Scientist: The target is the DNA mimic protein DMP19 C-terminal domain-containing protein from Bacillales, with this sequence: MKPTMNRKDLLTKDDIWNAVISVVCACDLPTTDSILGEAFIAFHYYSELESGGHETLLSWTESYSKEHGIERYLNELITALEKIGAHDYAMIERKYGHEMWNVYIALENDASQEEEFYKVIEKADGEYYQLDGKLEQLVEAYFIKIHTDLIDVVDD

The starting design is a 68-residue minibinder: NEREEERRAYGLIFRAFKLAKHGGSLEALREALEKLEELRKKVSDPRIKKLAEFAMRDVKKEIEVAEQ

How does it sit?

Colleague: Every structure and outcome here is a computed prediction, untested by experiment. The binder lays its first helix across the target, with Tyr10 and Phe14 against a largely aromatic patch and Lys18, Lys21 and His22 near the target's Asp28 loop. Its third helix contributes Arg47 and Leu51.

Scientist: Take Lys18Gln+Lys21Val in the binder. What do the lysines touch, and how does the mutant fare?

Colleague: Both form salt bridges with the target's Asp28. Lys18 also hydrogen-bonds to the target backbone at Cys25 and Cys27, and Lys21 at Ala26. The pair is expected to help and becomes the reference. Gln18 keeps its backbone bonds, Val21 rests on Ala26, and the binder's Phe17 gains contact with the target's Ser22. Snugger packing may outweigh the lost salt bridges, but neither mutation can be credited alone.

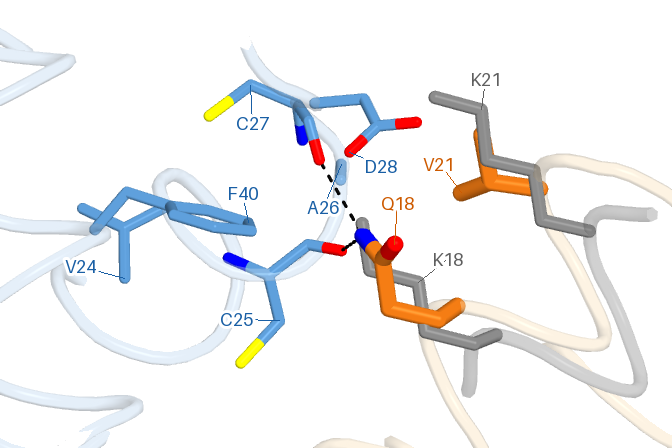
Lys18Gln+Lys21Val near the target's Cys25, Ala26, Cys27 and Asp28, with old side chains gray, new ones orange and target residues blue. Only one of the repeated predictions is pictured each time, with dashes for its possible hydrogen bonds; the description keeps to bonds found in a majority of the models.

Scientist: What about Gln18Arg, replacing that backbone-bonding glutamine?

Colleague: The modelled interface improves, and this mutant is now the reference. Arg18 retains the bonds to the target's Cys25 and Cys27 and restores a salt bridge to Asp28. Its long, positively charged side chain probably suits the site because it can serve backbone and carboxylate together.

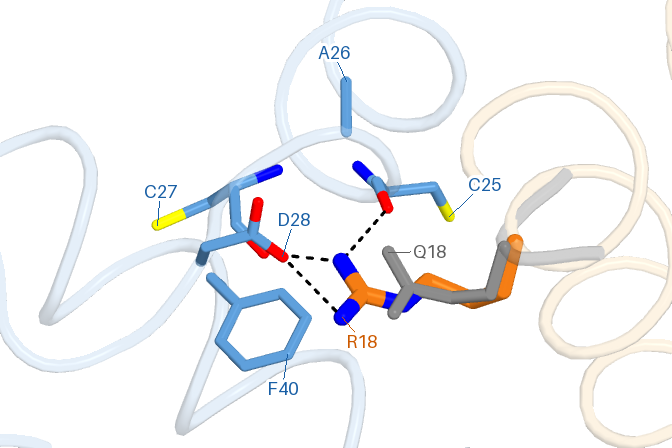
Gln18Arg beside the target's Cys25, Cys27, Asp28 and Phe40.

Scientist: And Arg8Gln+Tyr10Pro+Val21Asp+Arg47Phe?

Colleague: Arg8 lies on the target's Ser51 and Val21 on Ala26. Tyr10 hydrogen-bonds to the target's Trp17 amid Ile21, Phe43, Tyr46 and Ser47, while Arg47 pairs with its Asp14, Glu136 and Glu140. The calculation strongly disfavors this mutant. The binder shifts, Pro10 loses Trp17, Ile21 and Phe43, and Phe47 packs without forming salt bridges. Proline also tends to disrupt helices, so several causes are plausible.

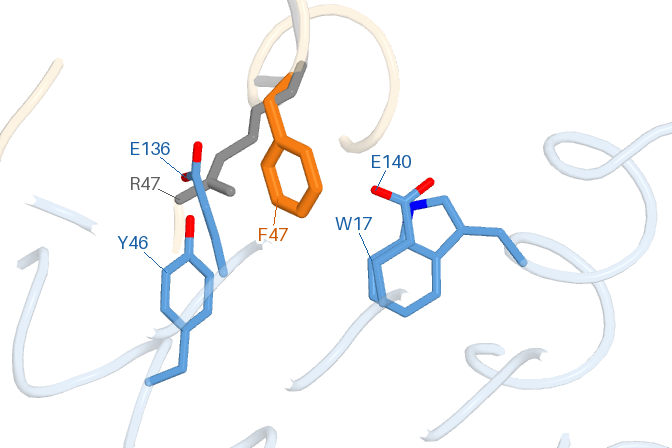
Arg47Phe near the target's Trp17, Tyr46, Glu136 and Glu140, with the old binder overlaid on the new pose.

Scientist: In Glu4Val+Phe17His, the glutamate is close to a like charge, the target's Asp132, and the phenylalanine lies against its Ser22 and Cys25. What happens?

Colleague: That is predicted to destabilize the complex greatly. Val4 only grazes the target. His17 keeps the same neighbors, but the binder's Arg18 and His22 lose their bonds to the target's Asp28. Perhaps a more polar ring seats this end of the helix less well, though the mutations aren't separated.

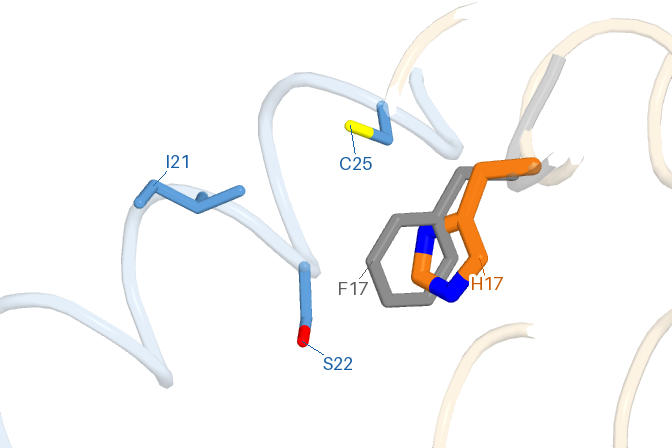
Phe17His by the target's Ile21, Ser22 and Cys25.

Scientist: How about Tyr10Val+Phe17Val, exchanging the rings that meet the target's Trp17 and Cys25, respectively?

Colleague: It is expected to hurt badly, and no reliable bound arrangement emerges. Valine is still hydrophobic, but it probably fills too little of either site, and it cannot make the tyrosine's hydrogen bond.

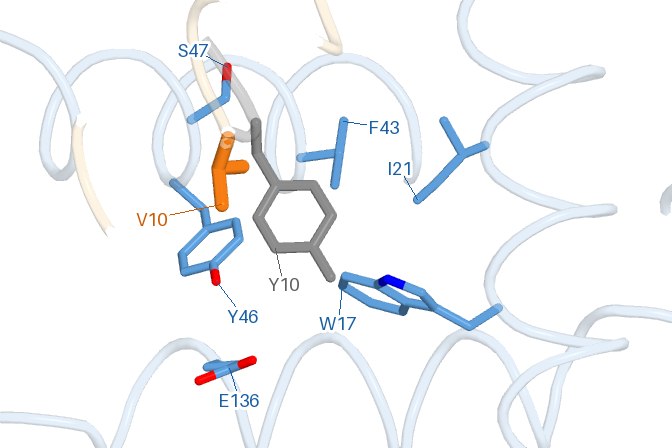
Tyr10Val among the target's Trp17, Ile21, Phe43, Tyr46 and Ser47.

Scientist: What does Arg7Lys+Tyr10Trp+Lys50Phe+Leu51Val do?

Colleague: Arg7 forms salt bridges with the target's Glu50 and Asp132, and Lys50 with its Asp15. Tyr10 occupies the aromatic patch, and Leu51 touches the target's Asn18 and Ile21. The combination is computed to be highly unfavorable, with the binder's placement left uncertain. Tryptophan may be too bulky for the tyrosine's site, but the other mutations could equally be responsible.

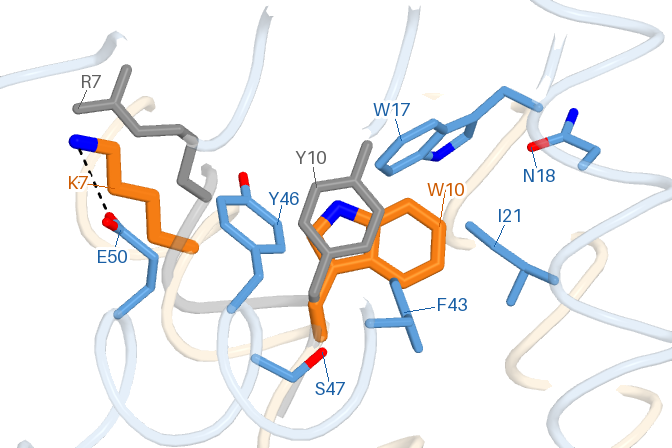
Tyr10Trp and Arg7Lys near the target's Trp17, Phe43, Tyr46 and Glu50.

Scientist: Consider Arg18Val alone, at the residue bonded to the target's Cys25, Cys27 and Asp28.

Colleague: The modelled interface deteriorates sharply, and the prediction cannot place the binder with confidence. Lysine, glutamine and arginine all offer a hydrogen-bond donor on a long side chain. Valine has neither the reach nor the donor, which likely explains the difference.

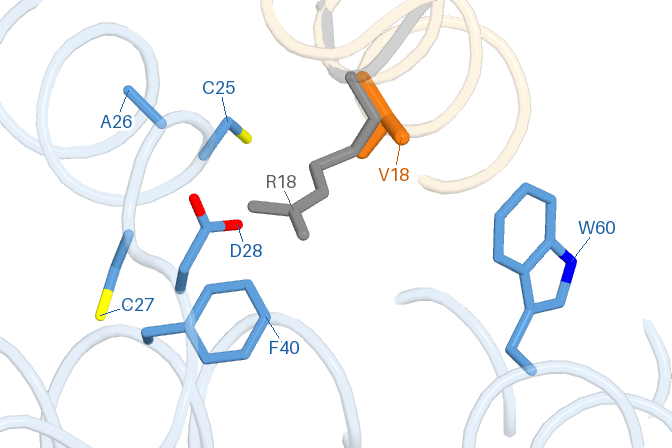
Arg18Val overlaid on the reference pose, near the target's Cys25, Cys27 and Asp28.

Scientist: And Arg3Lys+Leu51Phe? The arginine pairs with the target's Glu136, and the leucine sits on its Asn18 and Ile21.

Colleague: This mutant is heavily disfavored by the calculation. Lys3 has no lasting contact, while Phe51 reaches the target's Ile21, Cys25 and Phe43. The binder's Tyr10 loses Ile21 and its Phe17 loses the target's Ser22, so the larger ring may crowd its neighbors. The missing salt bridge could matter too.

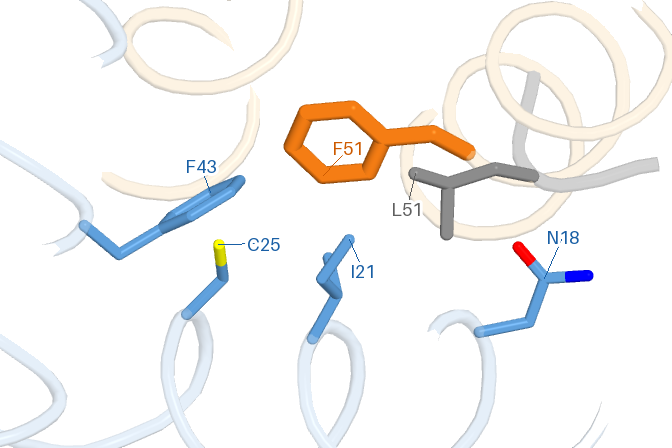
Leu51Phe with the target's Asn18, Ile21, Cys25 and Phe43.

Scientist: Arg47Asn+Leu51Tyr changes the third helix where it meets the target's Asp14, Glu136, Glu140 and Ile21. What is predicted?

Colleague: A large destabilization of the complex, with no dependable docking. Asparagine is short and neutral, so it presumably cannot bridge those acids, and tyrosine may be too large for the leucine's space. Their shares are unresolved.

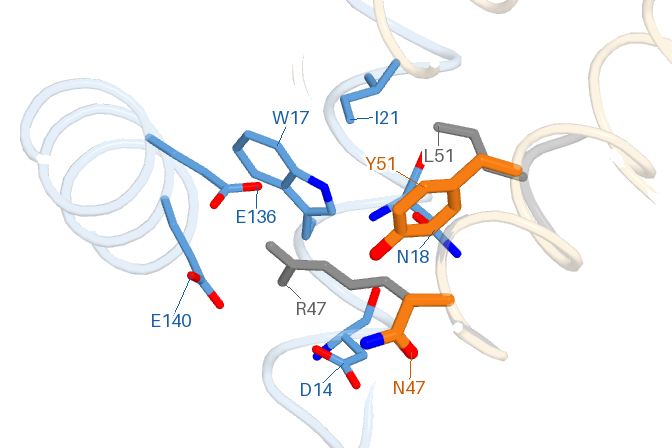
Arg47Asn+Leu51Tyr overlaid on the reference pose, near the target's Asp14, Asn18, Ile21, Glu136 and Glu140.

Scientist: What about Arg7Leu+Phe14Tyr+Arg47Gln+Lys50Ala?

Colleague: The arginines and lysine all pair with target acids, and Phe14 nestles against the target's Cys25, Phe40, Phe43 and His44. The set is expected to hurt severely, and the binder finds no convincing position. Removing so much positive charge opposite an acidic surface is a likely cause, which leaves the effect of the added hydroxyl on Tyr14 unknown.

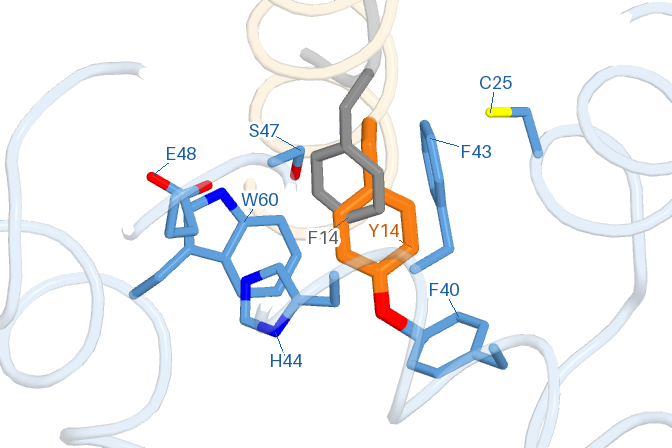
Phe14Tyr among the target's Cys25, Phe40, Phe43 and His44.

Scientist: Take Arg18Asp, reversing the charge that faces the target's Asp28 loop.

Colleague: That is computed to be very unfavorable. Asp18 merely brushes the target's Cys25 and Trp60, and the backbone bonds and salt bridge are gone. A short carboxylate cannot donate hydrogen bonds to backbone carbonyls and probably repels Asp28.

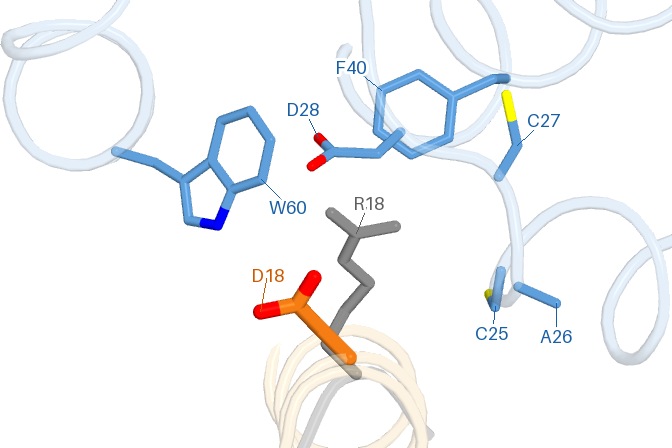
Arg18Asp near the target's Cys25, Cys27, Asp28 and Trp60.

Scientist: And Arg47Val by itself? That arginine lies against the target's Trp17 as well as pairing with Asp14, Glu136 and Glu140.

Colleague: The modelled interface deteriorates substantially. Val47 still touches the target's Asp14 and keeps a main-chain hydrogen bond to Asn18, but loses Trp17 and the salt bridges. As a lone mutation, it points to the arginine's charge and reach as important, in keeping with the other mutants that replace it.

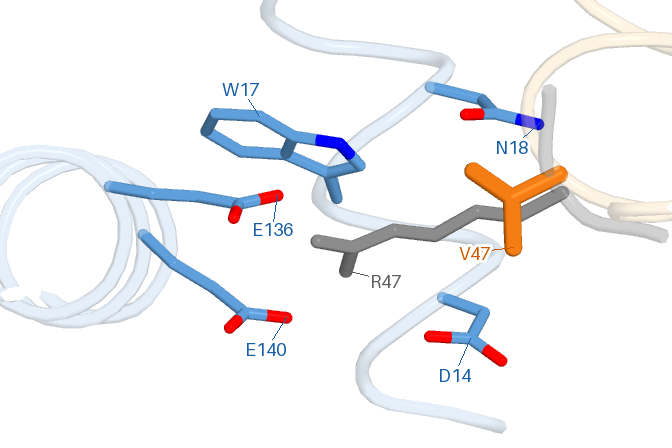
Arg47Val with the target's Asp14, Trp17, Asn18, Glu136 and Glu140.

Scientist: How does Glu4Leu+Tyr10Lys+Lys50Ser+Leu51Arg fare?

Colleague: Glu4 is near the target's Asp132, Lys50 pairs with its Asp15, and Tyr10 and Leu51 both cover its Ile21. The calculation disfavors the mutant by a wide margin and yields no trustworthy pose. Although the target is acidic, these new positive charges replace residues on a hydrophobic patch, where burying them would probably be costly.

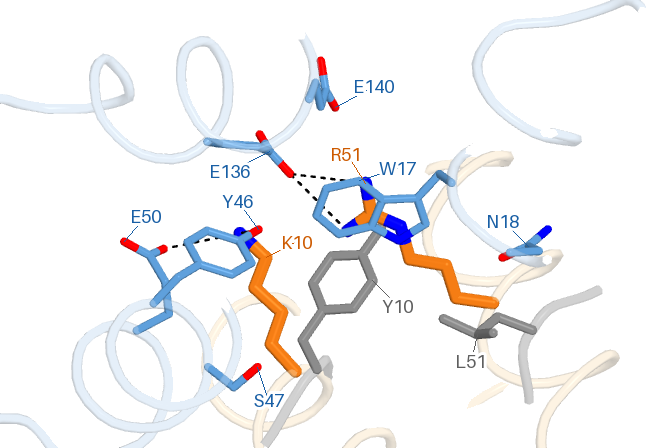
Tyr10Lys and Leu51Arg near the target's Trp17, Asn18, Tyr46 and Glu136.

Scientist: What about Gly11Phe+Asp45Ser+Pro46Gln+Glu53Gln?

Colleague: Gly11 scarcely meets the target's Ser47 and Ser51, and the other three have no steady target contact. The set is predicted to stabilize the complex and becomes the reference. Phe11 packs against the target's Glu48, Ser51 and Thr56, and the binder's Phe14 and Arg18 now touch the target's Trp60, although Arg15 leaves it. Filling the space above the glycine is a plausible explanation. The other mutations stay clear of the target, but they remove negative charge and a proline, and may contribute indirectly.

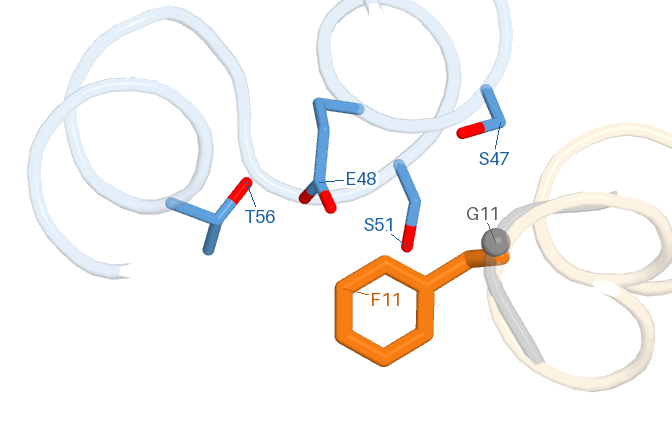
Gly11Phe against the target's Ser47, Glu48, Ser51 and Thr56.

Scientist: And Arg8Gln alone, where the arginine now only skims the target's Ser51?

Colleague: The calculation is essentially indifferent, so the reference keeps Arg8. Gln8 does hydrogen-bond to Ser51, but such a bond at the rim may merely replace one to water.

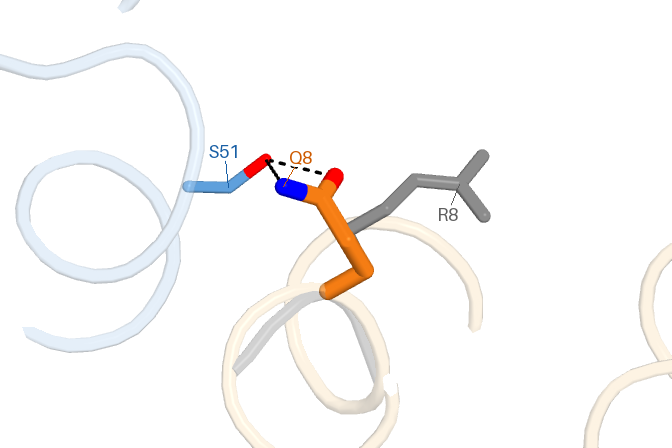
Arg8Gln beside the target's Ser51.

Scientist: Consider Phe11Tyr+Phe17Thr, at the rings lying on the target's Glu48, Ser51 and Thr56, and on its Ser22 and Cys25.

Colleague: It is expected to hurt a great deal, and no credible complex is modelled. Histidine, valine and threonine at binder position 17 all appear in strongly disfavored mutants, which suggests a need for a large nonpolar ring. Each comes with another mutation, however, and here the hydroxyl of Tyr11 may also fit poorly.

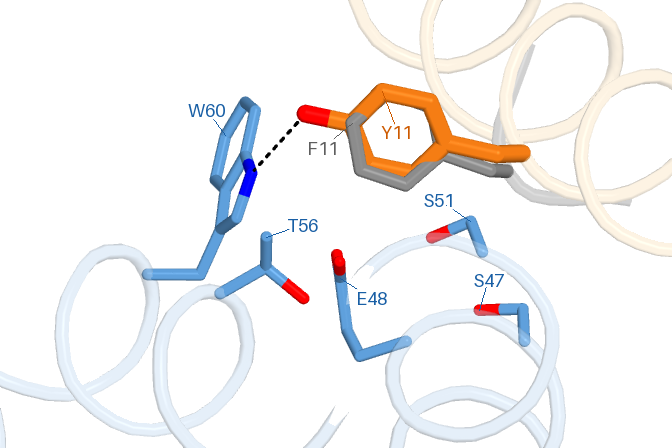
Phe11Tyr near the target's Ser47, Glu48, Ser51, Thr56 and Trp60.

Scientist: Which design comes out best overall?

Colleague: The one carrying Gly11Phe+Lys18Arg+Lys21Val+Asp45Ser+Pro46Gln+Glu53Gln relative to the start. It is computed to be far more favorable than the starting design, with a confidently modelled interface. Its sequence is: NEREEERRAYFLIFRAFRLAVHGGSLEALREALEKLEELRKKVSSQRIKKLAQFAMRDVKKEIEVAEQ

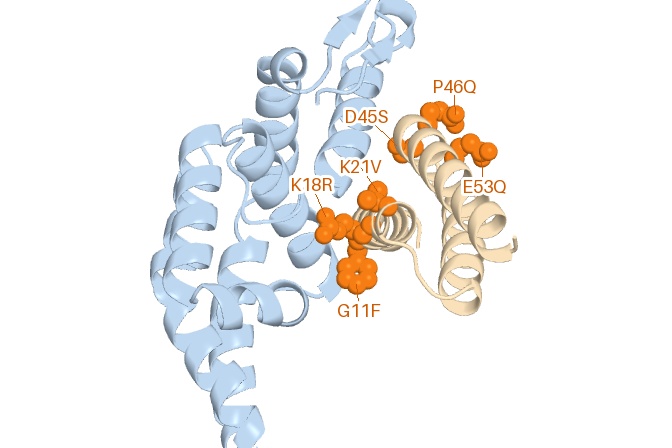
The whole final complex, with the target pale blue, the binder pale orange and side chains that differ from the start as orange spheres.

Scientist: So what does this target want from a binder?

Colleague: The predictions favor an aromatic face flanked by long, positive side chains. On the binder's first helix, that means Tyr10 against the target's Trp17 and Phe43, Phe11 by its Thr56, Phe14 against its Phe40 and Trp60, and Phe17 on its Cys25. The binder's Val21 and Leu51 add compact nonpolar packing on the target's Ala26 and Ile21. Most of these preferences rest on combined mutations.

The firmest evidence is for the binder's Arg18, which engages the target's Asp28 and nearby backbone, and Arg47, which reaches its Asp14, Glu136 and Glu140. The binder's Arg7, Arg15 and His22 supply further polar contacts, while position 8 accepts arginine or glutamine. The predictions argue against short or acidic residues at binder position 18 and against losing the arginine at 47. More tentatively, they disfavor shrinking the aromatic residues, putting charges into the hydrophobic patch, or placing a bulky ring at binder position 51.